We start with a 126-residue nanobody sitting against ribosomal-protein-alanine N-acetyltransferase from Bacillales. Every structure and outcome here is computed, with designs judged at the predicted interface, and nothing is measured.

The target sequence: METERFLLRQMTLEDSPAVFEIFSDPDVTKDMGEAPFEHVAQAEDVIRFMNSLYEQNQAIRWGIIKKEDSTLVGTCGYNGWETNRGSRGEIAYDLAKKHWRQGYMSEILKKVITFGFETMGLNRIEAFTYLDAAPSIRLLQKMGFQEEGILRGYAYSQGKYLDNRCFSLLKQEWEESMK

The starting nanobody, numbered sequentially: EVQLQASGGGLVQAGGSLRLSCAASGRLDSTFITAWFRQAPGKEREFVTAISWDGGTPSYTDSVKGRFTISRDNAKNTVYLEMNSLKPEDTAVYYCATALSLFTRRPDRPSQYAYWGQGTQVTVSS

Co-folded model of the target and the binder:
Amino acid sequence: METERFLLRQMTLEDSPAVFEIFSDPDVTKDMGEAPFEHVAQAEDVIRFMNSLYEQNQAIRWGIIKKEDSTLVGTCGYNGWETNRGSRGEIAYDLAKKHWRQGYMSEILKKVITFGFETMGLNRIEAFTYLDAAPSIRLLQKMGFQEEGILRGYAYSQGKYLDNRCFSLLKQEWEESMK
Amino acid sequence: EVQLQASGGGLVQAGGSLRLSCAASGRLDSTFITAWFRQAPGKEREFVTAISWDGGTPSYTDSVKGRFTISRDNAKNTVYLEMNSLKPEDTAVYYCATALSLFTRRPDRPSQYAYWGQGTQVTVSS
């Protein structure tokens, strides 16, 4: 799957050094409610974990490869989806801090959103942020997501229940924005 | 790759106690959450409890609060489930599972766990 500047592909263990760089940065992990990585083996764990969920049909997580130099700059995809009483998926993404504020994630998310509505057949795409994740909040608003409210005690992180902001984008809204 | 081995099940009388173990063959550190799920015959898999490896407050389903205690031993890469005051309705196959906290928003959703141990049978007779 491709955009103008990026290739989205399944990760392999060869991507571990780049994944470690992303998640060893405390500015990246704080908005995800996590401590930064201390060892490259934790990045290998990420790749094995996400590939295992993909094989079990439970999640999708691509590596984001910059075409210009073939570097992995982030990850993106869907943490899960529901098909029984609705058709909705949870979009998720991260980007190495040195690549922030260059329009990278908005270009990438346009493609991931299209995949969710057209290929996965979703009616609703959801995103969750922690309360103070201003860069992610601004990005979701830019992409046309609506904030629906605060889910109190929603996420379990580092032994605590934390509030999340819930954002959504409906297929009808997305189709109207493309006129 | 994390491989999980659950053990310690058996047959006990109502009111009795058991201790289950979930040993990991891979490295588990503060980035992991380990949970116990159970499945009674003819029923769906049910969340029991979860603990993060960073020492935060464990999460329990209501029906086991005050009777079950989850704990961990980081040196042995093992999570324990101490089950006290057992009831016949606790009869099930007990599974341990592990996920990365970075990608796990809710501990009670089985679909967020990539690694599962084989189950251990717990049978509680009256």
């Amino acid at each position: 799957m491709e955009t103008e500047r990026f290739l989205l592909r399944q990760m392999t263990l060869e991507d571990s050094p780049a994944v470690f760089e992303i998640f060893s940065d405390p500015d990246v992990t704080k908005d995800m409610g996590e401590a930064p990585f201390e060892h490259v083996a934790q990045a290998e764990d990420v790749i094995r974990f996400m590939n295992s969920l993909y094989e079990q049909n439970q999640a999708i997580r691509w590596g984001i490869i910059k075409k210009e130099d073939s570097t992995l700059v982030g990850t993106c995809g869907y943490n899960g989806w529901e098909t029984n009483r609705g058709s909705r998926g949870e979009i998720a993404y991260d980007l190495a801090k040195k690549h922030w504020r260059q329009g990278y994630m908005s270009e990438i998310l346009k493609k991931v959103i299209t995949f969710g509505f057209e290929t996965m057949g979703l009616n609703r795409i959801e995103a969750f942020t922690y309360l103070d994740a201003a860069p992610s909040i601004r990005l979701l608003q830019k992409m046309g997501f609506q904030e629906e409210g605060i889910l109190r005690g929603y996420a379990y992180s580092q032994g605590k229940y934390l509030d999340n902001r819930c954002f959504s984008l409906l297929k009808q809204e997305w189709e109207e924005s493309m006129k | 790759e994390v491989q999980l081995q659950a053990s310690g099940g058996g047959l006990v009388q109502a009111g009795g106690s058991l201790r289950l173990s979930c040993a990991a063959s891979g490295r588990l550190d503060s980035t992991f959450i380990t949970a116990w799920f159970r499945q009674a015959p003819g029923k769906e898999r049910e969340f029991v409890t979860a603990i993060s490896w960073d020492g935060g407050t464990p999460s329990y389903t209501d029906s086991v609060k005050g009777r079950f205690t989850i704990s961990r031993d980081n040196a042995k890469n093992t999570v324990y489930l101490e089950m006290n005051s057992l009831k016949p309705e606790d009869t099930a196959v007990y599974y341990c599972a592990t996920a990365l906290s970075l990608f796990t928003r809710r501990p009670d959703r089985p679909s967020q766990y990539a690694y599962w141990g084989q189950g251990t049978q717990v049978t509680v007779s009256s």

CDR3 makes most of the contact. Its L100, L102 and F103 lie against a largely hydrophobic surface that includes target F23, M32, F37, V46, F49 and M50, while its R105 reaches target E90 and the strand around Y156. CDR1 meets the target helix carrying Q42 and D45, and CDR2 sits by target Y156 through Y161. This is our first incumbent, the best design so far, against which a mutation is compared.

Take L102R, in CDR3. Tested against the incumbent, it is expected to come out level. The leucine packs against target F23, M32, E34 and F37. Arginine keeps these except M32 and adds a hydrogen bond to the backbone of target A35. Elsewhere, binder T31 picks up target Q42, while binder D54 and S101 lose their contacts. The gains and losses plausibly cancel, and we keep the leucine.

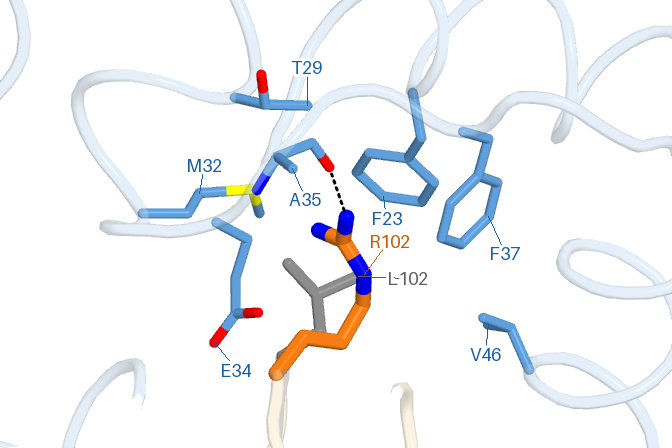
L102R near target F23, M32, E34, A35 and F37, with the old side chain gray, the new one orange and target residues blue. Only one of the repeated predictions is pictured each time, with dashes for its possible hydrogen bonds; the text counts only contacts that most of the models share.

At the same position, we have L102M. Predicted affinity goes up. Methionine touches the same target residues as leucine, F23, M32, E34 and F37, so the contacts alone don't explain the gain. My inference is that a flexible, unbranched chain settles among them more comfortably, without arginine's broad tip. L102M becomes the incumbent.

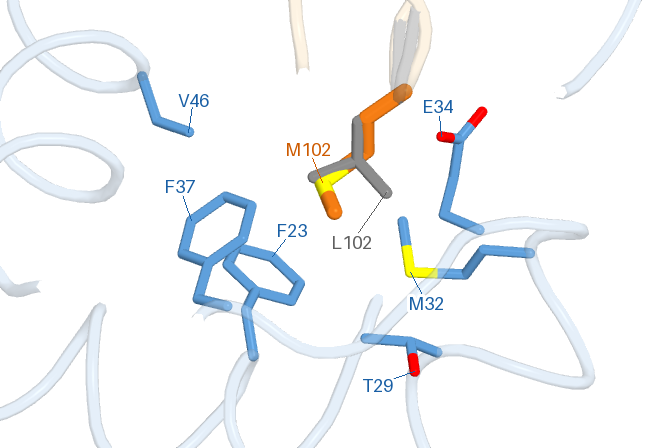
L102M among target F23, T29, M32, E34, F37 and V46.

Over in CDR2, consider T57Y. The modelled binding affinity declines. Threonine hydrogen-bonds through its backbone to target Y156 and G159. Tyrosine preserves those bonds and adds packing against G159, so no lost contact accounts for this. Perhaps the large ring is awkward beside that target loop. Threonine stays.

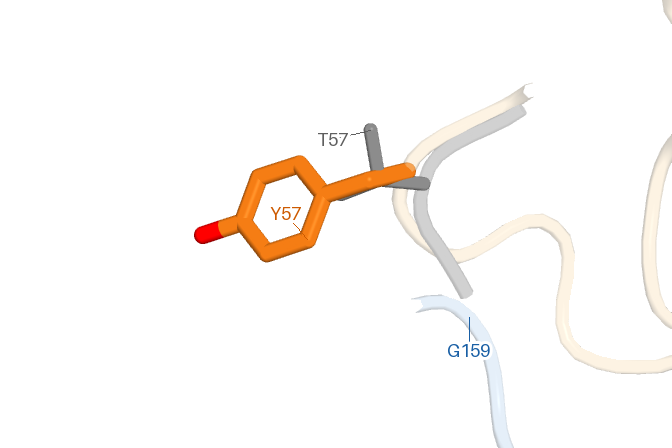
T57Y beside target G159.

Back in CDR3 comes R105N. According to the prediction, it binds no differently from the incumbent. Arginine forms a salt bridge with target E90, hydrogen-bonds to N164 and the F128 backbone, and packs against F128, Y154 and A155. Asparagine retains only the A155 packing and the main-chain hydrogen bond with target Y156. So much is lost that the tie is surprising. Possibly the backbone pairing is what matters, or the cost of burying arginine's charge offsets its contacts. We keep R105.

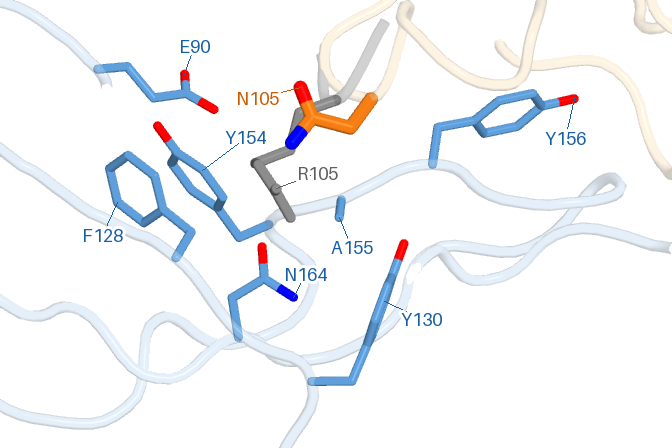
R105N with target E90, F128, Y154, A155, Y156 and N164.

Now R27Y, in CDR1. Benchmarked against the incumbent, it ranks lower for predicted binding. Arginine makes a salt bridge with target D45, and both packs against target A41 and hydrogen-bonds to its backbone. Tyrosine finds no lasting contact, and a new backbone hydrogen bond from binder M102 to target E34 evidently doesn't compensate. A long, positive side chain probably suits this acidic stretch of helix better than a neutral ring. Arginine remains.

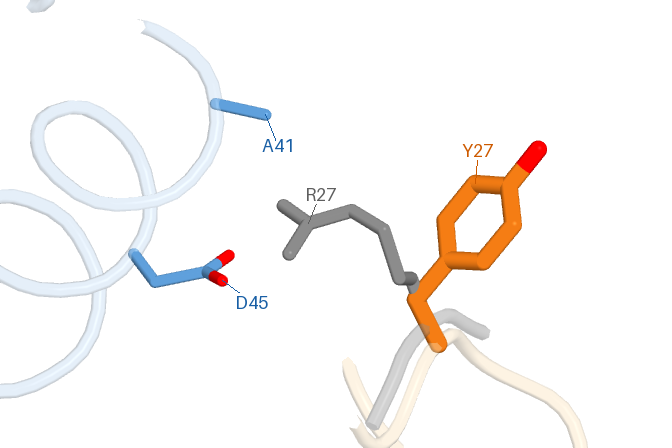
R27Y near target A41 and D45.

Our next design is F103W, in CDR3. In the model, it comes out behind the incumbent. Phenylalanine rests against target V46, F49, M50 and R61. Tryptophan reaches target F23 and M32 but gives up F49. I infer that the pocket already fits phenylalanine, and that the larger ring has to sit differently, at the expense of an aromatic contact. We hold on to F103.

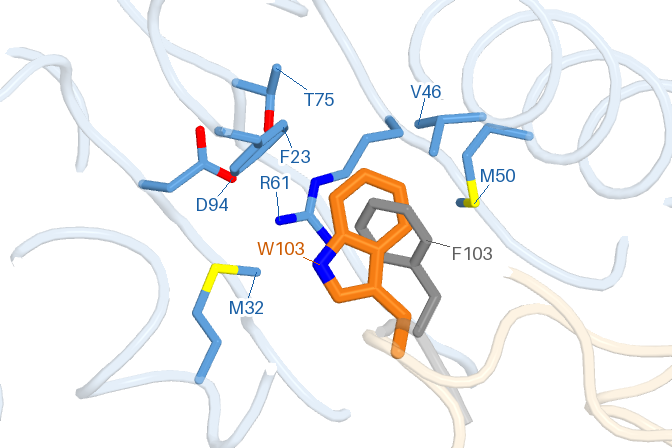
F103W with target F23, M32, V46, M50 and R61.

In CDR1, we make the same swap, F32W. Predicted affinity rises. Both rings pack against target D45. Meanwhile, binder R27 lets go of target A41, and binder D29 no longer sits close to the like charge of D45. The broader ring may cover the helix better, and the eased repulsion may help, though the contacts don't settle it. F32W joins L102M in the incumbent.

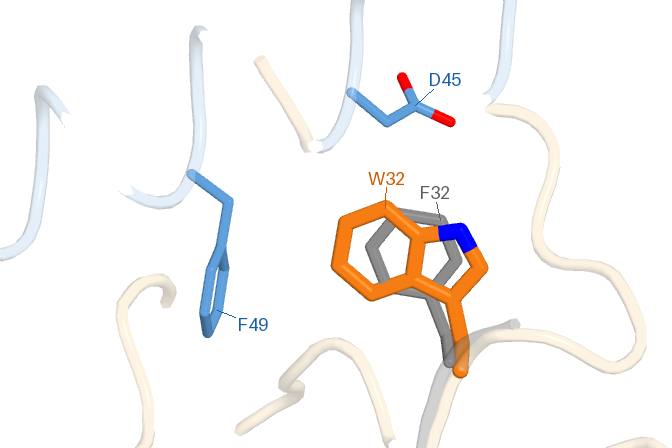
F32W beside target D45 and F49.

Here is a design spanning all three CDRs, I33Y+S52N+L100F. Its computed affinity falls sharply. Binder Y33 keeps isoleucine's packing on target Y156 and adds a hydrogen bond to its backbone. Binder S52 only brushes the region around Y156, and asparagine makes no stable contact. Binder F100 adds target F37 to leucine's contacts with D45, V46 and F49.

Around them, binder R27 regains target A41 and binder W32 reaches F49, but binder F103 loses F49 and binder R105 loses A155. Larger side chains may be crowding CDR3 out of position, although we can't blame any single mutation. None is carried forward.

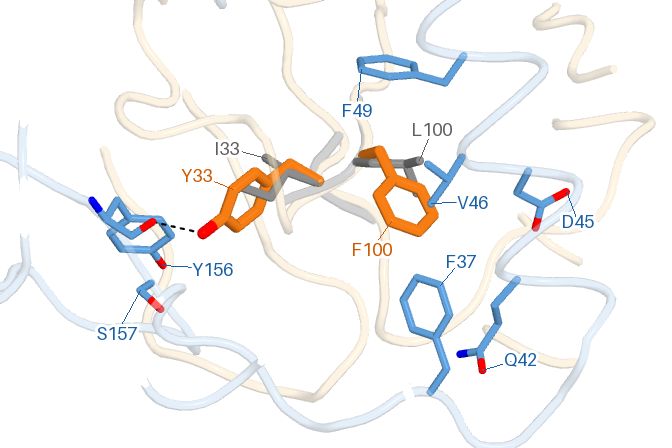
L100F and I33Y with target F37, D45, V46, F49, Y156 and S157.

Next is S111G, in CDR3. According to the prediction, it binds about as well as the incumbent. Serine and glycine both just graze target L53 and Q58, so the hydroxyl seems to contribute little. Binder W32 gains packing on target F49, with no evident benefit. The incumbent is unchanged.

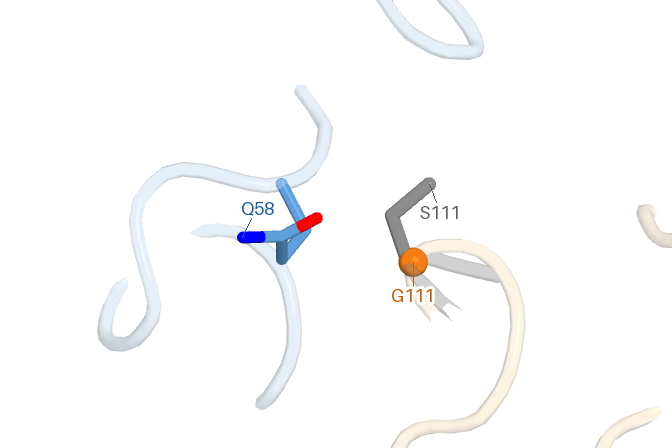
S111G near target Q58.

Then we have I51V+M102K+R109Y. Set against the incumbent, it ranks equally for predicted binding. Binder position 51 hardly touches target Y156 with either residue. Binder R109 has no steady partner, and tyrosine there only skims target Y154. Lysine at binder 102 keeps methionine's packing on target F23, M32, E34 and F37, and the backbones of binder S111 and Y113 gain hydrogen bonds to target Q58. Lysine is also flexible and unbranched, which fits our reading of that site, but its own effect isn't isolated. We keep none of these.

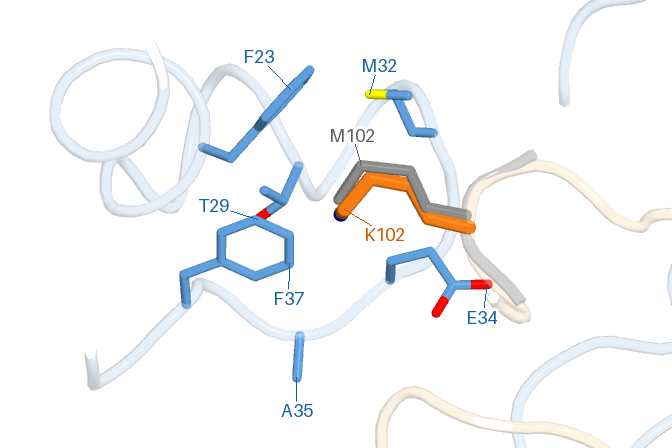
M102K among target F23, M32, E34, A35 and F37.

Now consider D54A+S111G+Q112R. It is predicted to come out ahead of the incumbent. In CDR2, alanine packs on target Q158 as aspartate does, and in CDR3, position 111 still just grazes the target. The conspicuous change is at binder 112. Glutamine only skirts target F49 and L53, whereas arginine packs on target N79, hydrogen-bonds to its backbone and forms a salt bridge with E90. Binder W32 also gains target F49, and binder S52 gains Y156 and Q158, while binder R106 loses a hydrogen bond to the Y154 backbone.

A positive charge reaching an acidic residue is an attractive explanation. But only S111G has been tried alone, without effect, so we cannot separate Q112R from D54A or from the combination. All three enter the incumbent.

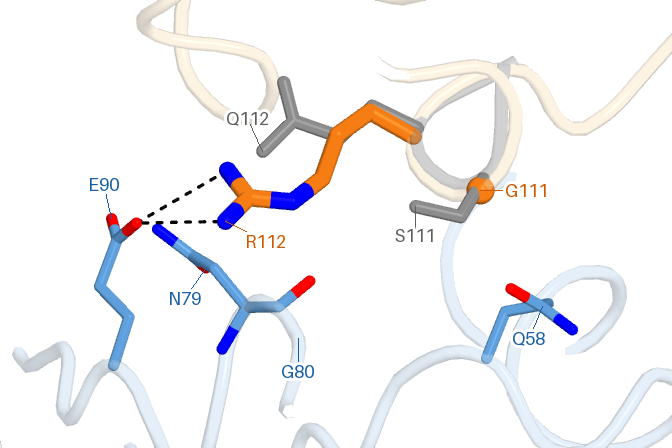
Q112R and S111G with target Q58, N79, G80 and E90.

Returning to CDR2, we try G55E. Predicted affinity stays about the same. Glycine and glutamate both make only glancing contact with target Q158 and G159, so the new side chain probably faces solvent. Binder S30 gains a hydrogen bond to target Q158 and binder R105 one to F128, while S52 loses its packing on Q158 and R105 its packing on A155. Glycine stays.

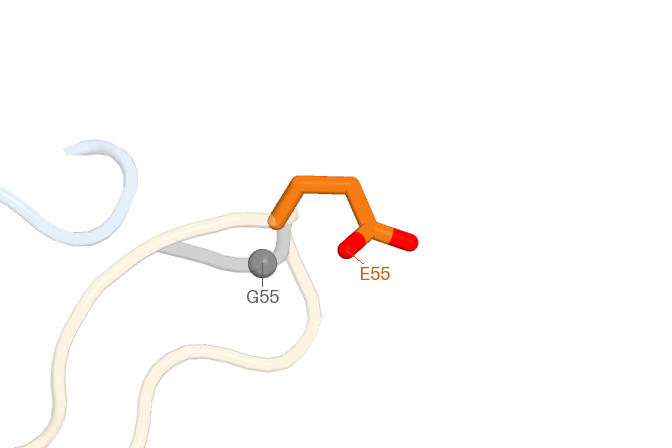
G55E, with no target residue close enough to be drawn.

In CDR3, we also place a glutamate, with Y113E. The modelled affinity declines steeply. Tyrosine scarcely touches target L53 and Q56. Glutamate comes to rest on target F49, an unfavorable neighbor for a carboxylate. At the same time, binder R112 loses its packing on target N79, binder A114 on L53 and binder S59 on Y156. The tyrosine may support the loop's shape, which would explain why a residue with so little direct contact matters. We retain it.

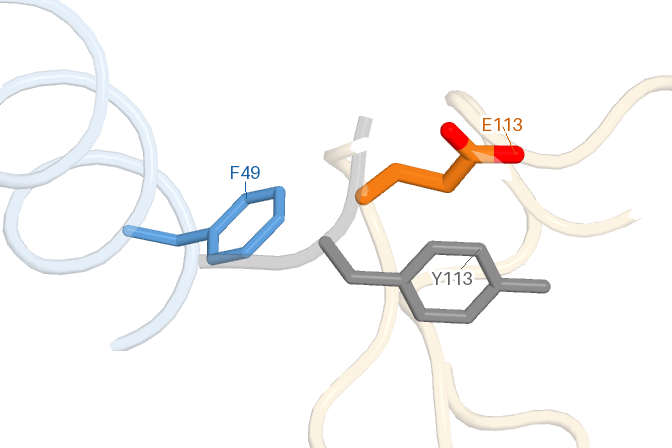
Y113E beside target F49.

Earlier in that loop comes S101D. According to the prediction, it binds neither better nor worse than the incumbent. Serine hydrogen-bonds to target E34. Aspartate puts a like charge beside that glutamate, but packs on target S157 and hydrogen-bonds to Q158. Binder R106 regains its bond to target Y154, and binder S52 loses Y156. The new bonds probably just offset the repulsion and the lost contacts, so serine remains.

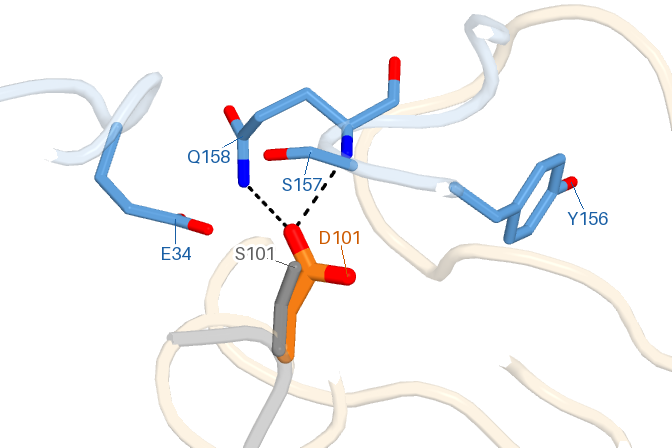
S101D with target E34, Y156, S157 and Q158.

And in CDR2, I51F. Compared with the incumbent, it ranks about equally for predicted binding. Phenylalanine, like isoleucine, is only marginally in touch with target Y156. Binder T31 gains target Q42 and binder S52 loses Y156. As the earlier valine also hints, this position seems to have little say in the interface, and we keep isoleucine.

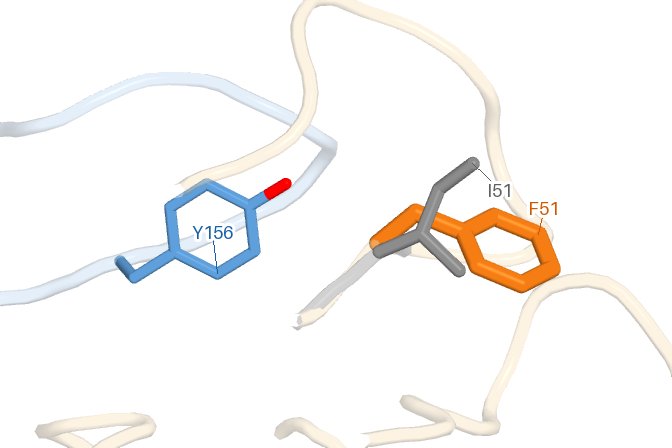
I51F near target Y156.

The best design overall therefore carries F32W+D54A+L102M+S111G+Q112R. It is predicted to bind far better than the start, and its modelled interface is a confident one.

Its sequence: EVQLQASGGGLVQAGGSLRLSCAASGRLDSTWITAWFRQAPGKEREFVTAISWAGGTPSYTDSVKGRFTISRDNAKNTVYLEMNSLKPEDTAVYYCATALSMFTRRPDRPGRYAYWGQGTQVTVSS

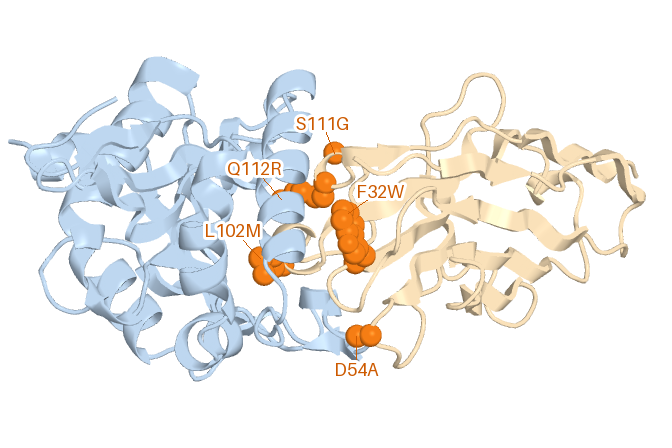
The whole final complex, with the target pale blue, the binder pale orange and the side chains that differ from the start as orange spheres.

So what does this target want? The predictions favor a well-fitted hydrophobic core: a flexible methionine at binder 102 against target F23, M32 and F37, phenylalanine at binder 103 against V46, F49 and M50, and tryptophan at binder 32 over D45 and F49, with leucine retained at binder 100.

Around that core, the favored design uses backbone hydrogen bonds from binder 57 and 105 to target Y156 and G159, and places arginine at binder 112 beside target E90, alongside alanine at binder 54. The arginine at binder 105 appears replaceable by asparagine. Arginine is preferred to tyrosine at binder 27, although it is not among the final design's contacts, and tyrosine is worth keeping at binder 113. Binder positions 51, 55 and 111 look tolerant.

The predictions argue against a larger ring at binder 103, tyrosine at binder 57, the combination I33Y+S52N+L100F, and an acidic residue at binder 113, next to target F49.